A minibinder against an Austwickia amidohydrolase-related protein

The starting design is a helical minibinder of 93 residues that lays its third helix across a mostly helical surface of the target, an amidohydrolase-related domain-containing protein from Austwickia sp. All structures here are computed, and every verdict on binding comes from a prediction of the interface rather than a measurement.

Target sequence: MNGYVLNDRAVVNAYGLIEDKRFVVGTDWDSSHPTPADQAAFLEAHSWDTFALWHLAVDEGAAEETMARHQFAVGDFTRVHRSALVRCVERARAGQHHVLEEAAQELLHRLDTKAGIDLGK

Starting binder: MRKLTFEELKKEIKKFGKKNGFSEEYIESLIKQMSELYKSFLEDEPEGENIQRYLIGLFFNFVLKLMRVLKFKSKEKAKELKKEYYKILDKYR

This is the structural model for those sequences.
């Protein structure tokens, strides 16, 4: 079931962090992604609504109050990671999730502009 | 250097919508959605710096919605809206 719906609140959150320069470049997302233990610790201290802010998509096929419901992570619960946004673009493109891909691309473009990364184009 | 207020944000979205040929009905539906998101955010009693950051994010999110519709009609129009957005954003930093 590919019932991913864009989470407007996550887009708002990520963009605001990027404009406030609360992001990192040069990380590897596979090694920087919060572990299941990190995610569980975050949820012990915060709500599911707060957890959702860090994920561009809601999987409407997944049960409420599960990690599986929140997909397309953008950061580490503190800063947006460029590497996470790259992964979001790649994953959304591969799954033909055009709305998600567009949102992730625009966030990545803005991050690159704020970071001084001009790849041309 | 100006601080963006929610009332100014609403005015900017209305200007964008009208300039780019969106119906008043559609624009008002976007304003309603934006207002509900902002109201929900304020219920958490956020600090002032977080309010400015959130308003900037709201601006982006709703410009993306407009861009998506314009892109369906004309890629050129969507690119022009994006340039216009960034020019306006520079006013608020």
């Amino acid at each position: 079931m590919n019932g991913y719906v864009l989470n407007d609140r996550a887009v708002v959150n990520a963009y605001g962090l990027i404009e406030d320069k609360r992001f990192v470049v040069g990380t590897d997302w596979d090694s920087s992604h919060p572990t299941p233990a990190d995610q569980a610790a975050f949820l012990e201290a915060h709500s599911w609504d707060t957890f959702a802010l860090w994920h561009l998509a809601v999987d409407e096929g997944a049960a409420e109050e599960t990690m599986a419901r929140h997909q397309f992570a953008v950061g580490d619960f503190t800063r947006v990671h460029r590497s996470a946004l790259v992964r979001c673009v790649e994953r959304a493109r591969a799954g033909q999730h055009h709305v998600l891909e567009e949102a992730a691309q625009e966030l990545l473009h803005r991050l690159d502009t704020k970071a001084g990364i001009d790849l041309g184009k | 250097m100006r601080k963006l207020t929610f009332e100014e944000l609403k005015k900017e979205i209305k200007k964008f919508g009208k300039k780019n040929g969106f119906s008043e009905e559609y624009i008002e539906s976007l304003i309603k959605q934006m207002s509900e998101l902002y109201k929900s955010f304020l219920e958490d009693e956020p600090e002032g710096e977080n309010i400015q950051r959130y308003l900037i994010g709201l601006f982006f999110n709703f410009v993306l919605k407009l861009m998506r519709v314009l892109k369906f009609k004309s890629k050129e129009k969507a690119k022009e809206l994006k340039k216009e957005y960034y020019k306006i954003l520079d006013k608020y930093r």

Along binder helix 3, F60 sits among target V11, Y15, E106 and L107, while Y54, I56, L58, N61 and L64 cover the surface around it. Binder R53, K65 and R68 form salt bridges with target D20, D8 and E102, respectively. On one flank, helix 2 brings L37 against target R9. On the other, helix 4 sets K82, Y85 and Y86 against target E106, Y15 and R110. Each round mutates the parent sequence, meaning the best design up to that point.

Round 1. I56W+Y86D+L89Y leaves predicted affinity about the same. Binder W56 keeps the contact with target Y15 but loses E19, and D86 gives up the tyrosine's packing on target R110. Meanwhile Y89 packs against and hydrogen bonds to both E19 and R110, which the leucine only grazed. Gains and losses may cancel, and the parent sequence stays as it is.

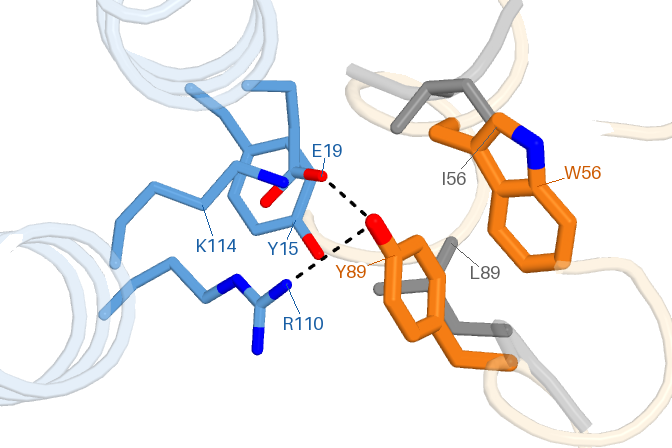
Binder L89Y and I56W near target Y15, E19, R110 and K114, with old side chains in gray, new ones in orange and target residues in blue. Here and below, any dashes link polar atoms that lie close in one sampled model; the text counts only contacts that most of the models share.

Round 2. S35R gives a better predicted binder and is carried forward. Neither serine nor arginine makes a steady target contact from this helix 2 position. Elsewhere, binder F41 settles against target R9, V12 and L53, while binder Y54 leaves V12. The benefit may therefore be indirect, through the seating of helix 2.

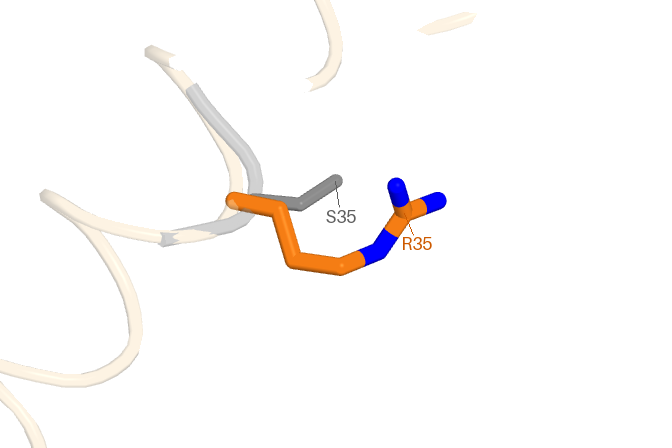
Binder S35R, with no target residue near enough to draw.

Round 3. With F41L+G57E+K82L, predicted affinity is far lower, and the set is discarded. The variant cannot be placed reliably on the target, so only the old contacts can guide us. Binder F41 packs on target R9, V12 and L53, K82 pairs with target E106, and G57 lies just off target V12, Y15 and G16. A glutamate may not fit where that glycine sits, but the three mutations are not separated here.

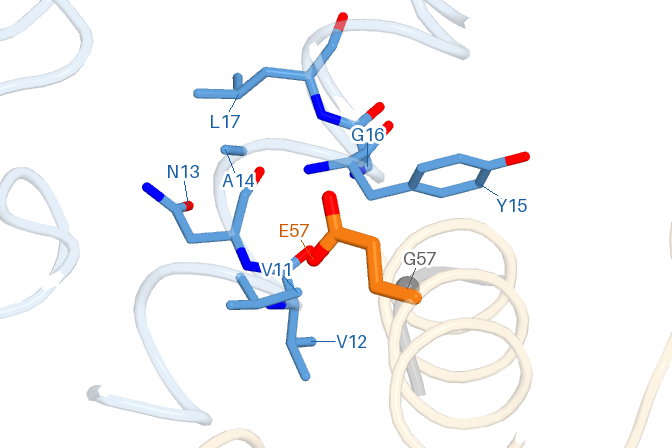
Binder G57E laid onto the parent's pose, with target V11, V12, Y15, G16 and their neighbours.

Round 4. R93T raises predicted affinity and joins the parent sequence. The binder's terminal arginine forms a salt bridge with target E19 but also lies near the positive charge of target K114. Threonine only brushes E19, and binder R53 loses its bridge to target D20. Since the design improves despite both losses, relief of charge repulsion is a plausible reason.

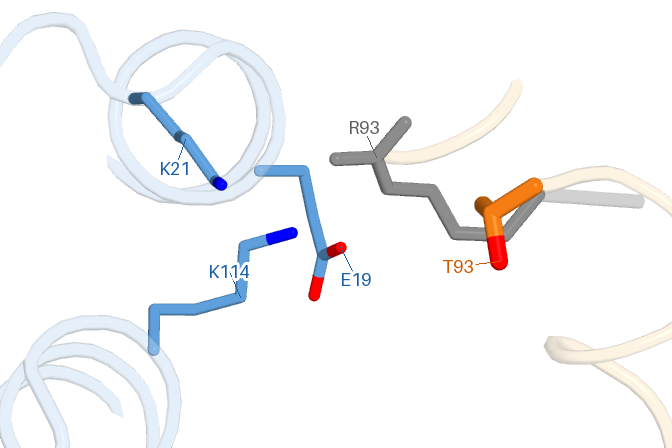
Binder R93T beside target E19, K21 and K114.

Round 5. E49R makes a poorer predicted binder and is dropped. This loop position has no lasting contact with the target in either form. Binder R53 regains its bridge to target D20 and M67 picks up packing on target E106, so the contacts do not explain the decline.

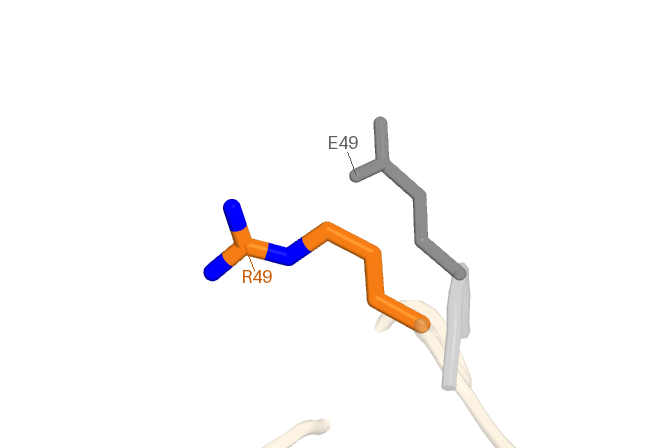
Binder E49R, with no target residue within drawing range.

Round 6. F60Y lowers predicted affinity sharply, so phenylalanine stays. The tyrosine still touches target V11 and Y15 but loses E106 and L107. Helix 2 also loosens, with binder S40 losing a hydrogen bond to target R9 and F41 leaving R9 and V12. Contacts regained by binder R53 and Y54 do not compensate. The added hydroxyl probably suits this largely nonpolar site badly and displaces the ring.

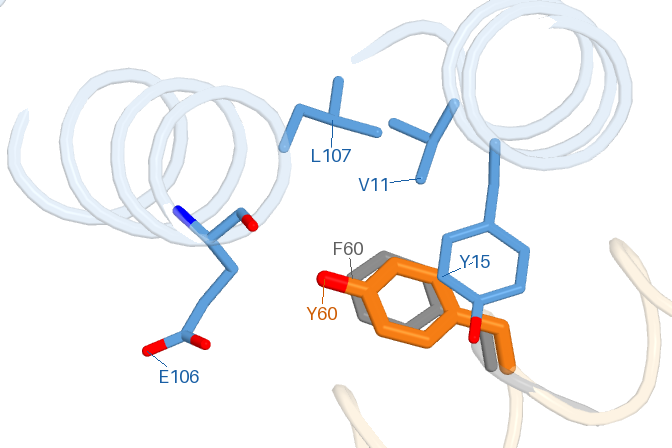
Binder F60Y among target V11, Y15, E106 and L107.

Round 7. F41L+R53Q+Y85F is a better predicted binder and becomes the parent sequence. The smaller L41 retains only target V12. Q53 keeps target G16, trades L17 for packing and a hydrogen bond with D20, and removes a positive charge from beside target R22. F85 still packs on target Y15 without the old hydrogen bond, and binder I56 leaves target E19. Reduced repulsion may again help, although no single mutation can take the credit. F41L is evidently tolerable in this company, which points suspicion in round 3 toward the other two mutations.

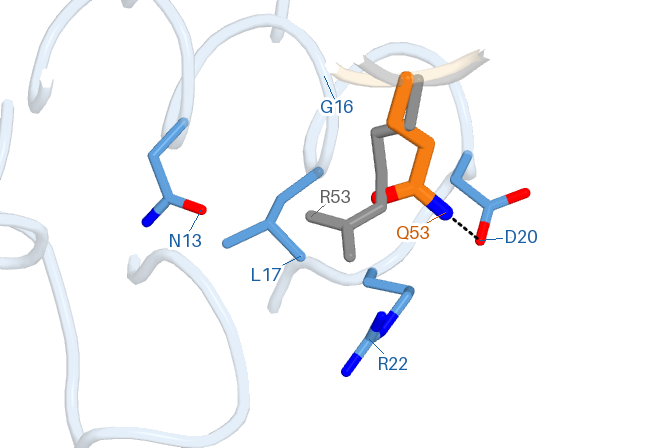
Binder R53Q with target N13, G16, L17, D20 and R22.

Round 8. Predicted affinity is lower for E80K+K83E+Y86D, which is not kept. Of these helix 4 positions, 80 and 83 make no steady target contact before or after. Position 86 loses its packing on target R110, making it the likeliest cause, even though binder L89 gains contact with target Y15.

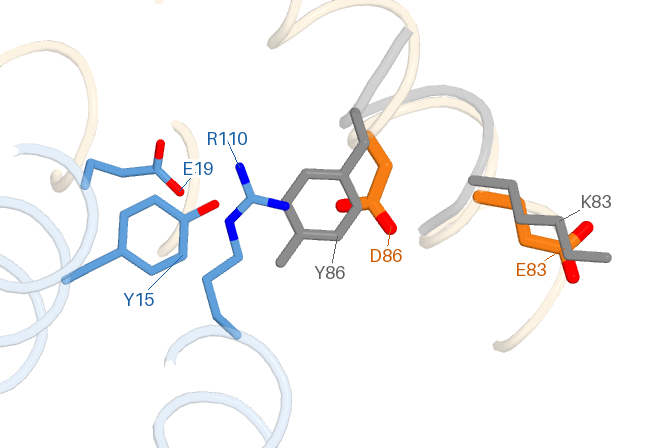
Binder Y86D and K83E, shown with target Y15, E19 and R110.

Round 9. Y86D alone is also a poorer predicted binder, and tyrosine is retained. An aspartate might seem a natural partner for target R110, but it makes no steady contact, presumably being too short to replace the ring lying against the arginine. This mutation could account for round 8, and it suggests that the accompanying mutations offset a cost in round 1.

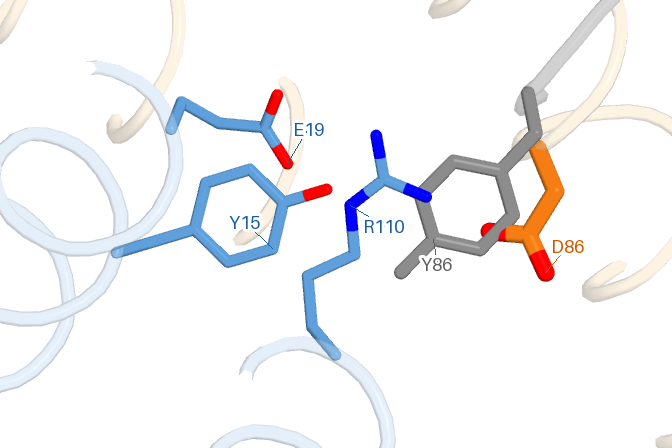
Binder Y86D with target Y15, E19 and R110.

Round 10. K71R makes no appreciable difference to predicted affinity, and the parent sequence keeps its lysine. That helix 3 residue already forms a salt bridge with target E102. Arginine adds packing there and a further bridge to target E106, perhaps of little value because binder K82 already pairs with that glutamate.

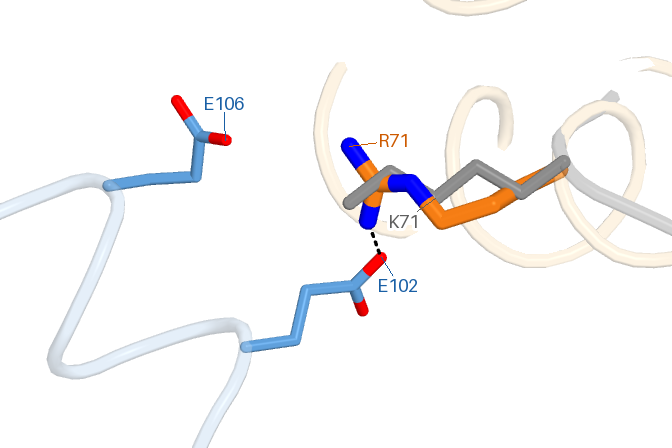
Binder K71R beside target E102 and E106.

Round 11. K65Y has lower predicted affinity and is set aside. Tyrosine packs on target D8 and hydrogen bonds to it, replacing the lysine's salt bridge, while binder Q53 loses its hold on target D20. The aspartate appears to be better served by an opposite charge than by a neutral donor.

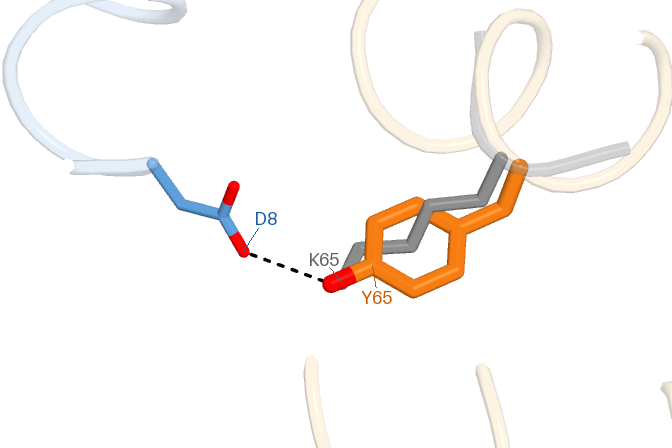
Binder K65Y next to target D8.

Round 12. L37D yields a poorer predicted binder, so leucine remains. The leucine packs on both target D8 and R9, whereas aspartate touches only R9 and forms no salt bridge with it. Losing nonpolar surface and bringing a negative charge toward D8 could both contribute.

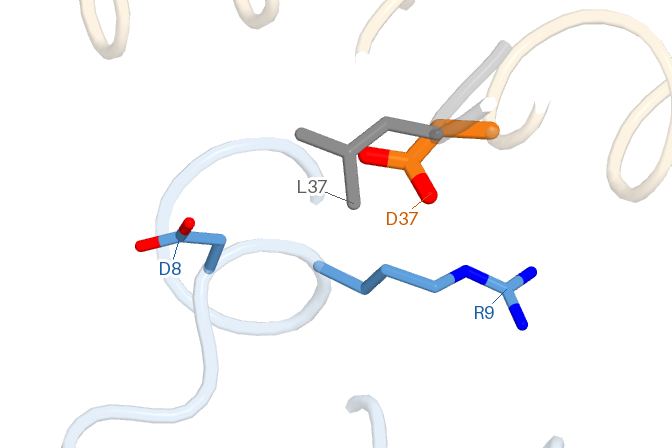
Binder L37D with target D8 and R9.

Round 13. After F85V, predicted affinity is far lower, and the mutation is rejected. Valine no longer reaches target Y15, and binder I56 also moves off that ring toward target E19. Binder Q53 shifts from target D20 to N13 and L17. Both tyrosine and phenylalanine serve at position 85, so the ring's packing seems to matter more than the hydroxyl.

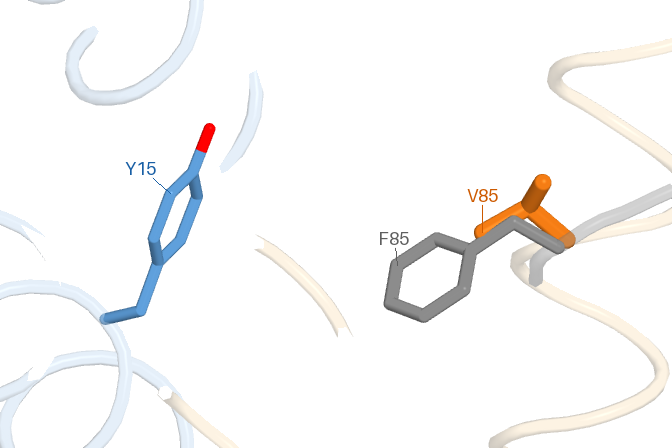
Binder F85V and target Y15.

Round 14. L41V+M67Q+Y86L is a much poorer predicted binder and goes no further. The three positions lose their packing on target V12, E106 and R110, respectively, leaving only glancing contacts. Binder K82 gains packing on E106, but Q53 loses its hydrogen bond to target D20. Thinner packing across three helices probably explains the drop, though each mutation's share is unknown.

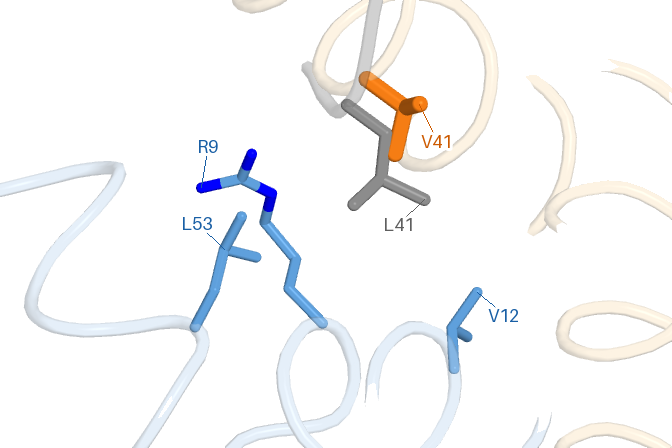
Binder L41V with target R9, V12 and L53.

Round 15. K82H brings much lower predicted affinity and is not adopted. The lysine reaches from helix 4 to form a salt bridge with target E106, which the shorter, mostly neutral histidine scarcely touches. The hydrogen bond from binder Q53 to target D20 also goes. A need for reach and charge here would fit round 3, which included K82L.

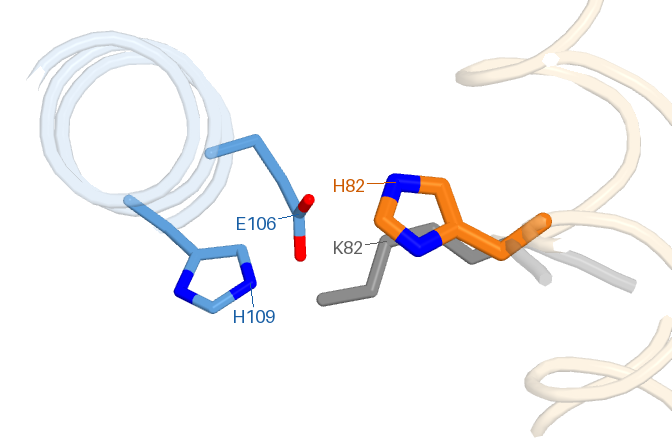
Binder K82H near target E106 and H109.

Round 16. R68K makes a far poorer predicted binder, leaving the parent sequence unchanged. Arginine packs on target V99 and pairs with E102, while lysine only skims both. Further along helix 3, binder N61 leaves target D8 and Q53 moves from target D20 to N13 and L17; on helix 2, L41 gains target R9. Charge alone seems insufficient, and the longer side chain with its flat guanidinium group may help hold helix 3 in place.

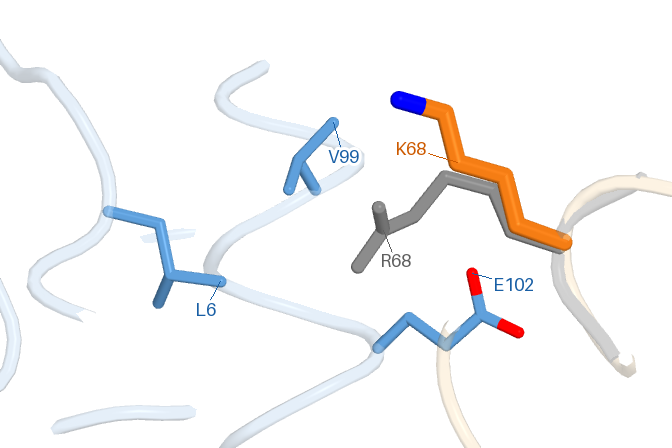
Binder R68K with target L6, V99 and E102.

The best design overall comes from round 7 and carries S35R+F41L+R53Q+Y85F+R93T. Its predicted affinity is far higher than that of the starting design, and its interface is modelled with confidence.

Final binder: MRKLTFEELKKEIKKFGKKNGFSEEYIESLIKQMRELYKSLLEDEPEGENIQQYLIGLFFNFVLKLMRVLKFKSKEKAKELKKEFYKILDKYT

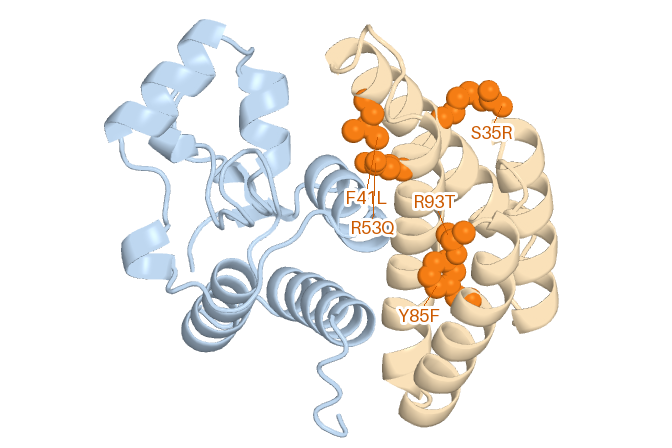
The final complex, with the target in pale blue, the binder in pale orange and side chains that differ from the start as orange spheres.

Against this target, the predictions favor a nonpolar centre built around binder F60, with an aromatic ring at 85 against target Y15 and tyrosine at 86 against target R110. Leucine is preferred to aspartate at binder position 37. Binder L41, I56, L58, L64 and M67 complete the packing, although none is tested alone.

Around that centre, the predictions favor long, positive binder side chains facing the target's acids: K65 for D8, K82 for E106, and arginine rather than lysine at 68 for E102 and neighbouring V99. Near target R22 and K114 they lean toward neutral polar residues, Q53 and T93, with only the latter tested in isolation. Binder R35 is also favored, despite making no steady contact. The changes to avoid are a hydroxyl on the ring at 60, small side chains at 85 or 86, loss of the salt bridges at 65, 68 or 82 and, less certainly, a large charged residue in place of G57.